Side-chain changes in a minibinder against SycN

The site on SycN, a type III secretion chaperone from Oceanospirillales, spans both helix and sheet and mixes nonpolar side chains with charged and polar ones. A binder must cover this uneven surface while compensating any polar groups it removes from water.

Target sequence: MRDIVASAVADFARTMDVDNLELPENGDAICFAFDTAGQFFIEYDDLGLYLCLAREVPEYDAAEKAATAFQLCHYKNSRKYDTQMAIKDGNQMILLAYLAQDQVTGPEVEAVLQHLVQLHDRVQG

Starting minibinder, 63 residues: RYKRNLLGGLAELVTIPPGSSFEEYKAKLTEYLSKEFTDDEIESIARKIYDPDLSLKFIYFKN

The two are predicted to dock like this:
């Protein structure tokens, strides 16, 4: 699994002009910090890839935006990627998608990022 | 499918199955969201998203 992930992440990083990328040996998350998109985390296990996009949400706005995120991720409204939301540390909204081993490629990672960006953008209005 | 240790924290996939009453749905949300939101905020969220015919799935990070 690590070699498949390393290849996919290397391909993805190349399209983003990111160098000096190394996967942690223990499978800890890698973070790509984008100016507008947010913090994009890539983590894996024996079966697949977890792709998380995190954005900060002001506390006064968080409940309303959480309700919107729940609606957009709701099973009825699923799109190409099954996506779940979480709120972490009171102020970080995380949207997460999962790729099974046979889907783990650089292009698919980029497609998931674009999907998560679009969802976050819709939450924020 | 979610890891117990995701993003350096313990993570749980929470599912609220279809067929719950509004009060059961709100109680489940309160169980997982009370650290982040007040009871009034959780009720507002529940009222906006409640659908007895569909399941709700989300990730809960334990502290």
């Amino acid at each position: 699994m690590r070699d498949i992930v390393a290849s996919a992440v290397a391909d993805f990083a190349r399209t983003m002009d990111v160098d000096n990328l190394e996967l942690p040996e223990n499978g800890d998350a890698i973070c790509f910090a984008f100016d507008t998109a947010g913090q994009f985390f890539i983590e894996y296990d024996d079966l697949g890839l977890y792709l998380c996009l995190a954005r900060e949400v002001p506390e006064y706005d968080a409940a309303e935006k959480a309700a919107t995120a729940f609606q957009l991720c709701h099973y009825k409204n699923s799109r190409k990627y099954d996506t779940q939301m979480a709120i972490k540390d009171g102020n970080q909204m995380i949207l997460l998608a999962y790729l099974a081993q046979d889907q783990v490629t650089g292009p698919e990672v980029e497609a998931v990022l674009q999907h998560l960006v679009q969802l976050h953008d819709r939450v924020q209005g | 499918r979610y890891k117990r240790n995701l993003l350096g924290g313990l993570a749980e996939l929470v599912t609220i199955p279809p067929g719950s009453s509004f009060e059961e749905y709100k109680a489940k949300l309160t169980e997982y969201l009370s650290k982040e939101f007040t009871d009034d905020e959780i009720e507002s969220i529940a009222r906006k998203i409640y659908d007895p015919d569909l399941s709700l799935k989300f990730i809960y990070f334990k502290n």

The structures and binding outcomes below are all predictions, with no experimental measurements behind them.

1. The first variant carries R1->S and L54->E. Both are loop positions, where R1 touches target Y98 and L54 touches target H74 and K76. With this pair, predicted binding gets better, and the variant becomes the best design so far. Neither new residue holds a steady contact, so the contacts do not explain the gain.

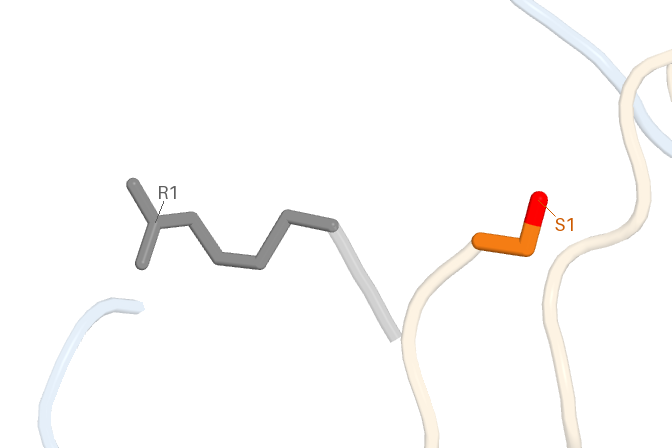
R1->S, with the old binder overlaid on the new pose, the old side chain gray and the new orange; target residues, blue in close-ups, are too distant to draw. Each close-up shows one of several predicted models, with close polar atoms joined by dashes; the text goes by what most predictions agree on, which may be fewer bonds.

2. I49->L changes a second-helix residue lying against target A67, F70 and Q71, and E54->D shortens a side chain with no steady partner. The computed verdict is unfavorable, and both are dropped. D54 hydrogen-bonds to target H74 and Y75 and forms a salt bridge with K76, while L49 loses target A67. Poorer helix packing may outweigh the polar gains.

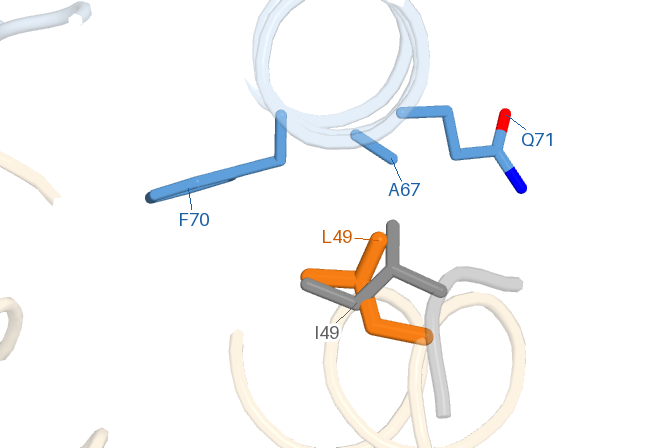
I49->L beside target A67, F70 and Q71.

3. I59->F comes with L10->I and K62->E. Of the three, only I59, in the third strand, engages the target, touching Q84, A86 and L96 and pairing backbones with M85. The set is a predicted gain for binding and is carried forward. F59 keeps those partners except A86, while I10 and E62 make no lasting contact. The ring may cover the sheet better, but its effect is not isolated.

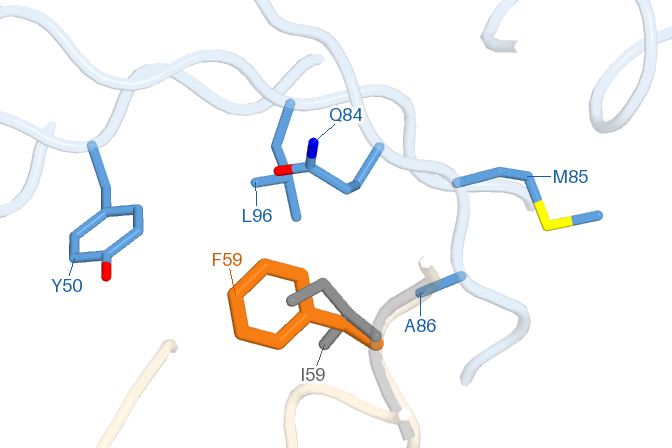
I59->F with target Y50, Q84, M85, A86 and L96.

4. This variant combines N5->D, L7->D and E54->R. N5 grazes target E43, loop residue L7 rests on target F41 and C52 with a backbone hydrogen bond to E43, and E54 now touches target H74. The prediction is a far worse binder, which is discarded. D7 trades the leucine's partners for target D28, and R54 spans target H74, Y75 and K76. Replacing a nonpolar anchor with a charge is a likely cost.

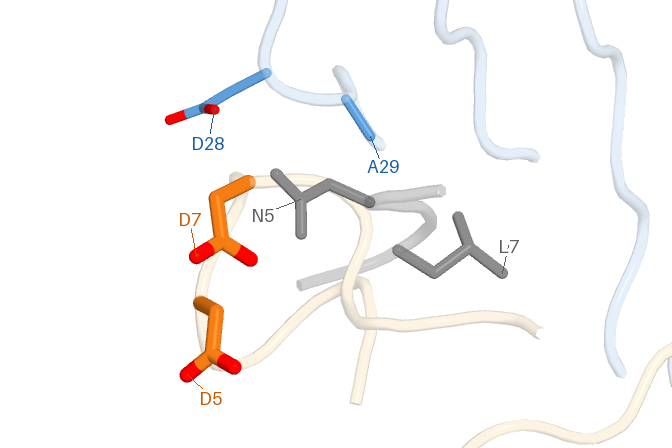
L7->D and N5->D near target D28 and A29, with the old binder overlaid on the new pose.

5. L7->Q alters the same leucine, alongside F37->I and E41->R. Loop residue F37 covers target A62, A63, A66 and I87, and E41 meets target A63. With these mutations, modelled binding goes down sharply, and none is kept. The binder cannot be placed reliably, so lost nonpolar packing is only a possible cause.

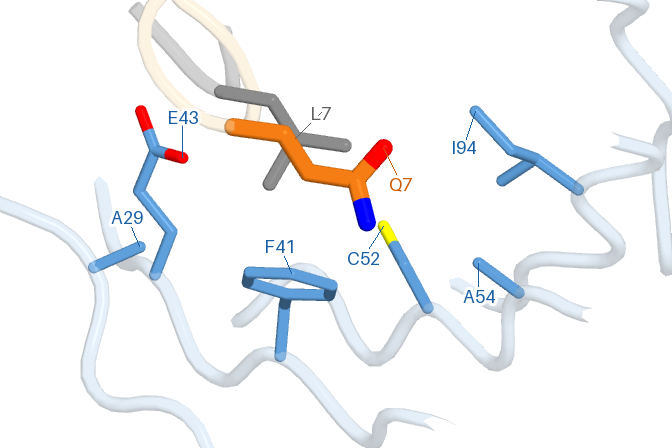
L7->Q with target A29, F41, E43, C52, A54 and I94.

6. E54->I replaces a neighbor of target H74, and F58->L a third-strand ring lying on target F70. Here predicted binding gets worse, and the best design so far stands. I54 touches target H74 and Y75, and L58 still reaches target F70. Leucine may cover that ring less fully, though the lost charge could also matter.

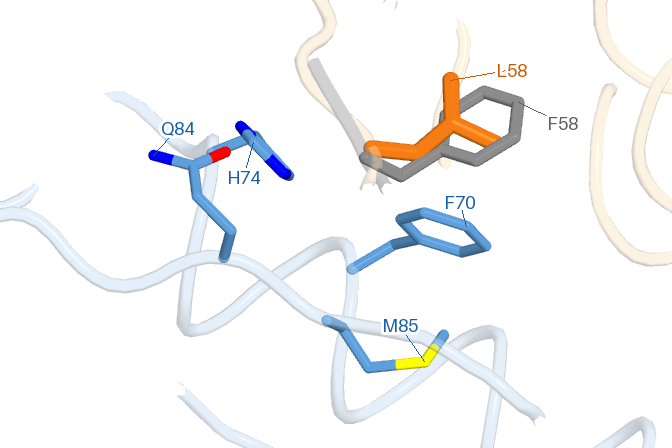
F58->L among target F70, H74, Q84 and M85.

7. E36->D shortens a first-helix residue touching target I87, while I49->L revisits the contact with target A67, F70 and Q71. The computed verdict is unfavorable, and neither is retained. D36 only brushes target I87 and G90, and L49 again loses target A67. The repetition suggests that isoleucine's branching fits this helix better than leucine's.

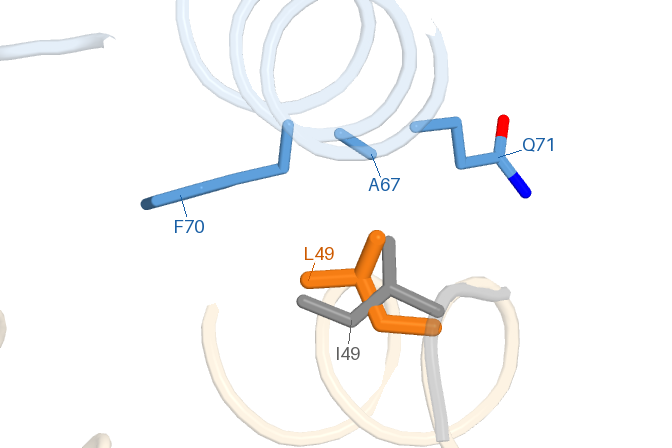
I49->L against target A67, F70 and Q71.

8. L6->R, F37->I and F61->D come together. L6 touches target E43 and Y50, F37 covers the target's helical alanines and I87, and F61 lies on target A86, K88 and I94. The set is a large predicted loss for binding and is set aside. No dependable bound structure emerges; plausibly, charges are poorly tolerated where nonpolar groups met the sheet.

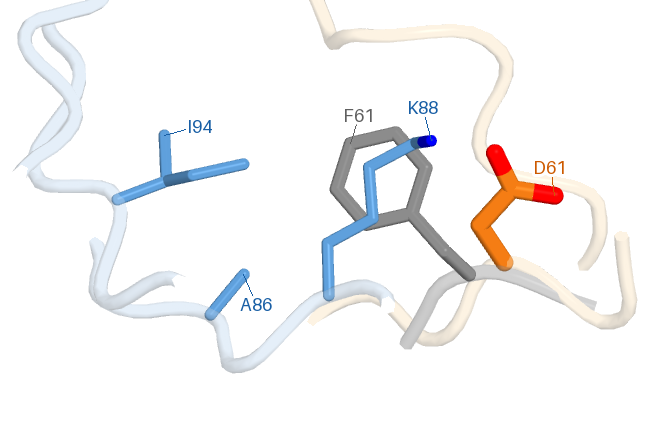
F61->D with target A86, K88 and I94, the variant overlaid on the earlier design's pose.

9. F37->L removes the ring over target A62, A63, A66 and I87, and L56->Y enlarges a third-strand neighbor of target F70. The model gives a worse binder, which is not kept. Y56 adds target H74 and a hydrogen bond to the F70 backbone, but L37 retains only target A63. Small alanines probably need a broad partner to cover them.

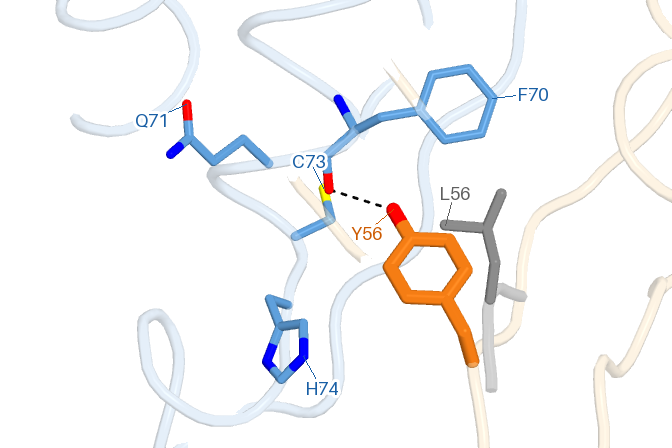
L56->Y with target F70, Q71, C73 and H74.

10. This variant carries L13->M, I49->F and L56->I. L13 skims target Q84, while I49 and L56 both press on target F70. With these changes, predicted binding falls steeply, and all are dropped. The binder's position is too uncertain to assign contacts, although crowding around target F70 is conceivable.

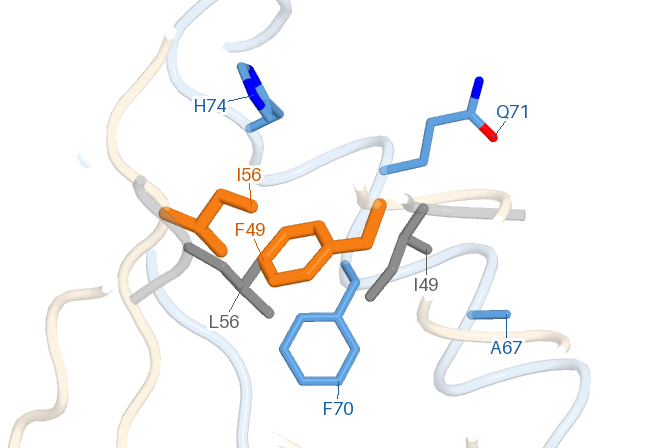
I49->F and L56->I near target A67, F70, Q71 and H74.

11. F37->M, F59->L and F61->L remove rings from the target's helical alanines, its Q84 and L96, and its A86, K88 and I94, respectively. Computed binding gets far worse, so the phenylalanines stay. No trustworthy placement results. Aliphatic chains may lack the flat surface needed, but no single position can be blamed.

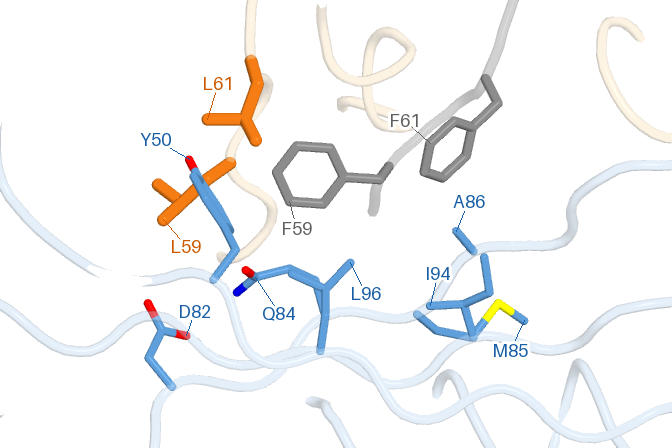
F59->L and F61->L near target Q84, A86, I94 and L96, the variant overlaid on the earlier design's pose.

12. R4->H alters a first-strand residue that salt-bridges target D45 and leans on Y50, and D51->S a loop residue grazing target H74. The predicted verdict is about neutral, and the best design so far is unchanged. H4 hydrogen-bonds to target Y50, perhaps offsetting the lost salt bridge, while S51 remains marginal.

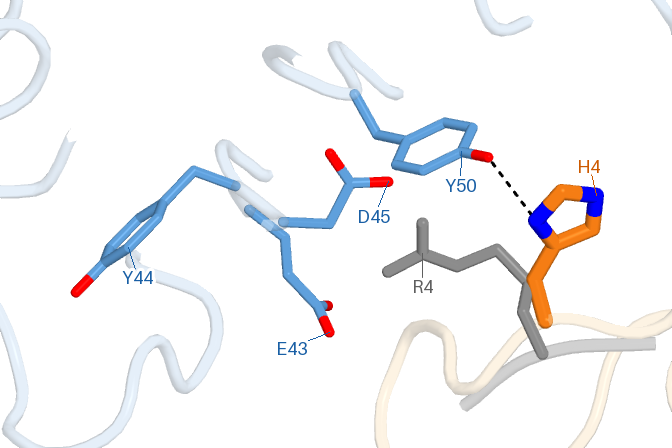
R4->H with target E43, Y44, D45 and Y50.

13. L6->M changes the contact with target E43 and Y50, and L7->I the contact with target F41, C52 and E43. The pair is a large modelled loss and is discarded. The binder shifts: M6 meets target K88, and I7 keeps only target F41. Since both remain nonpolar, shape appears to matter in this segment.

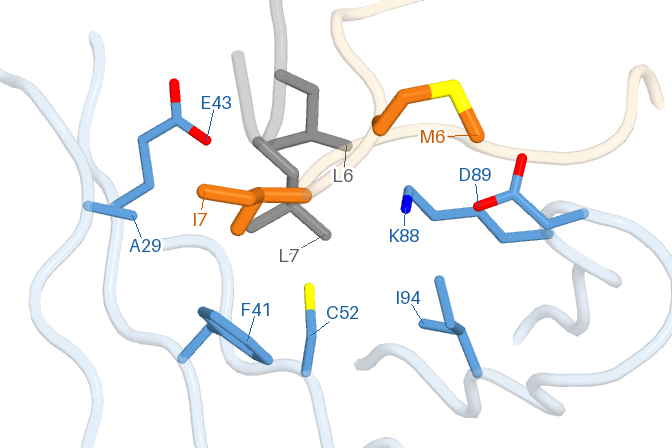
L7->I and L6->M near target F41, E43, C52 and K88.

14. E36->Q, S55->P and Y60->M are combined. E36 touches target I87, loop residue S55 skims target H74, and Y60 has no steady partner. Predicted binding improves, making this the best design so far. M60 reaches target I87 from the third strand, Q36 and P55 make only glancing contacts, and binder I49 and E54 gain hydrogen bonds to target H74 and Y75, respectively. New packing and a stiffer loop may outweigh lost contacts with target A66 and I94.

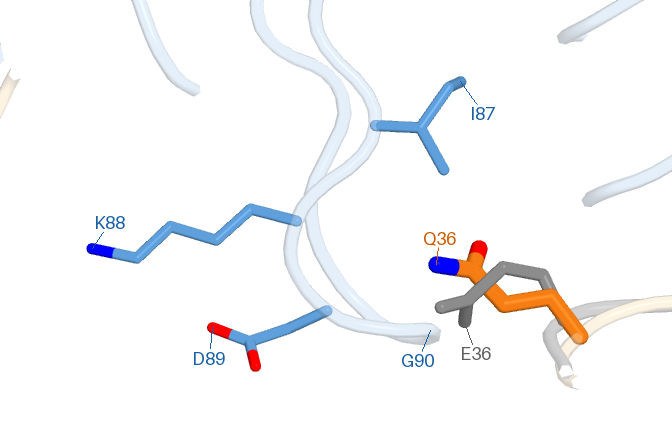
E36->Q beside target I87, K88, D89 and G90.

15. L6->H, I49->Q and D51->Y alter, respectively, a contact with target Y50, packing against target A67 and F70, and a salt bridge now formed with target K76. With them, expected binding goes down sharply, and none is adopted. The bound arrangement is unresolved; polar groups at nonpolar contacts and the removed charge could each contribute.

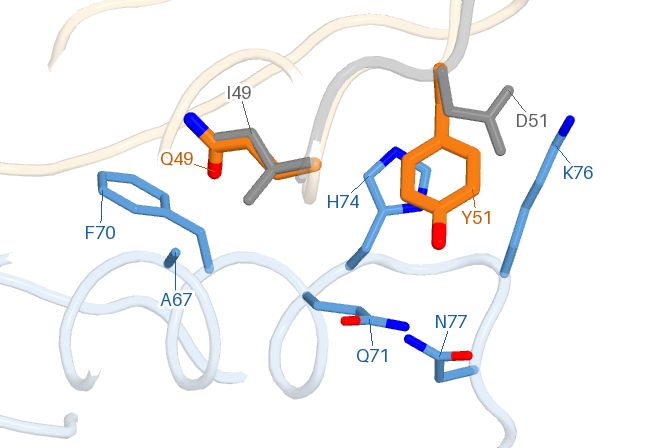
I49->Q and D51->Y with target A67, F70, Q71, H74, K76 and N77.

16. This variant carries R4->L, L7->V and F58->N. R4 engages target D45 and Y50, L7 rests on target F41 and C52, and F58 touches target F70 and I87. Predicted binding gets far worse, and the set is dropped. L4 loses target D45, V7 exchanges target C52 and E43 for I94, and N58 loses target I87 but hydrogen-bonds to the M85 backbone. New hydrogen bonds apparently cannot repay the lost packing and salt bridge.

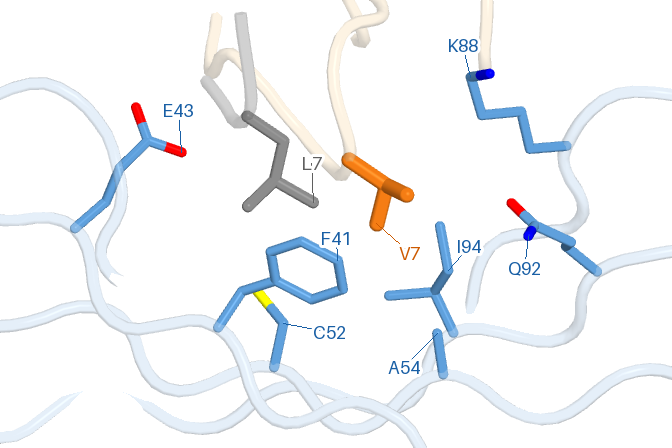
L7->V near target F41, E43, C52 and I94.

The best design overall is variant 14, predicted to bind far better than the start, with a confidently modelled interface. It carries R1->S, L10->I, E36->Q, L54->E, S55->P, I59->F, Y60->M and K62->E.

Final sequence: SYKRNLLGGIAELVTIPPGSSFEEYKAKLTEYLSKQFTDDEIESIARKIYDPDEPLKFFMFEN

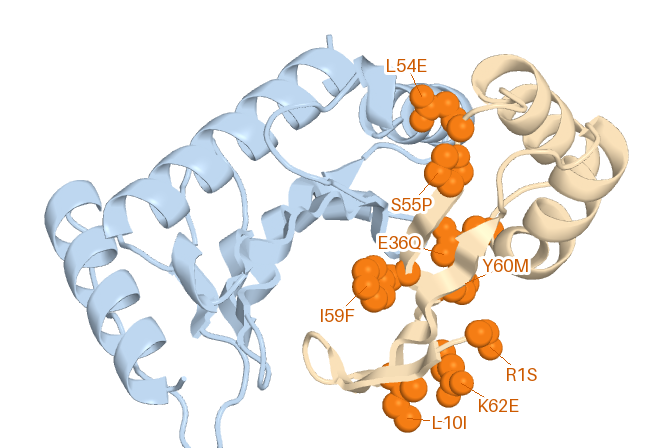
The final complex, with the target pale blue, the binder pale orange and side chains that differ from the start as orange spheres.

Because mutations always come in groups, preferences at single positions are inferences. On the target's helix, the predictions favor a broad aromatic at binder position 37 over the alanines, and nonpolar I45, I49, L56 and F58 around target F70. On the sheet, they favor binder L7 against target F41 and C52, and L6 against target Y50. They also favor large nonpolar side chains at binder positions 59 to 61, on a strand that pairs backbones with target M85 and I87.

Charges fit best at the margins, with binder R4 near target D45, and binder D51 and E54 near target K76. The predictions argue against polar or charged replacements at the nonpolar anchors, against shrinking the interface phenylalanines, and against treating leucine and isoleucine as interchangeable at binder positions 7 and 49.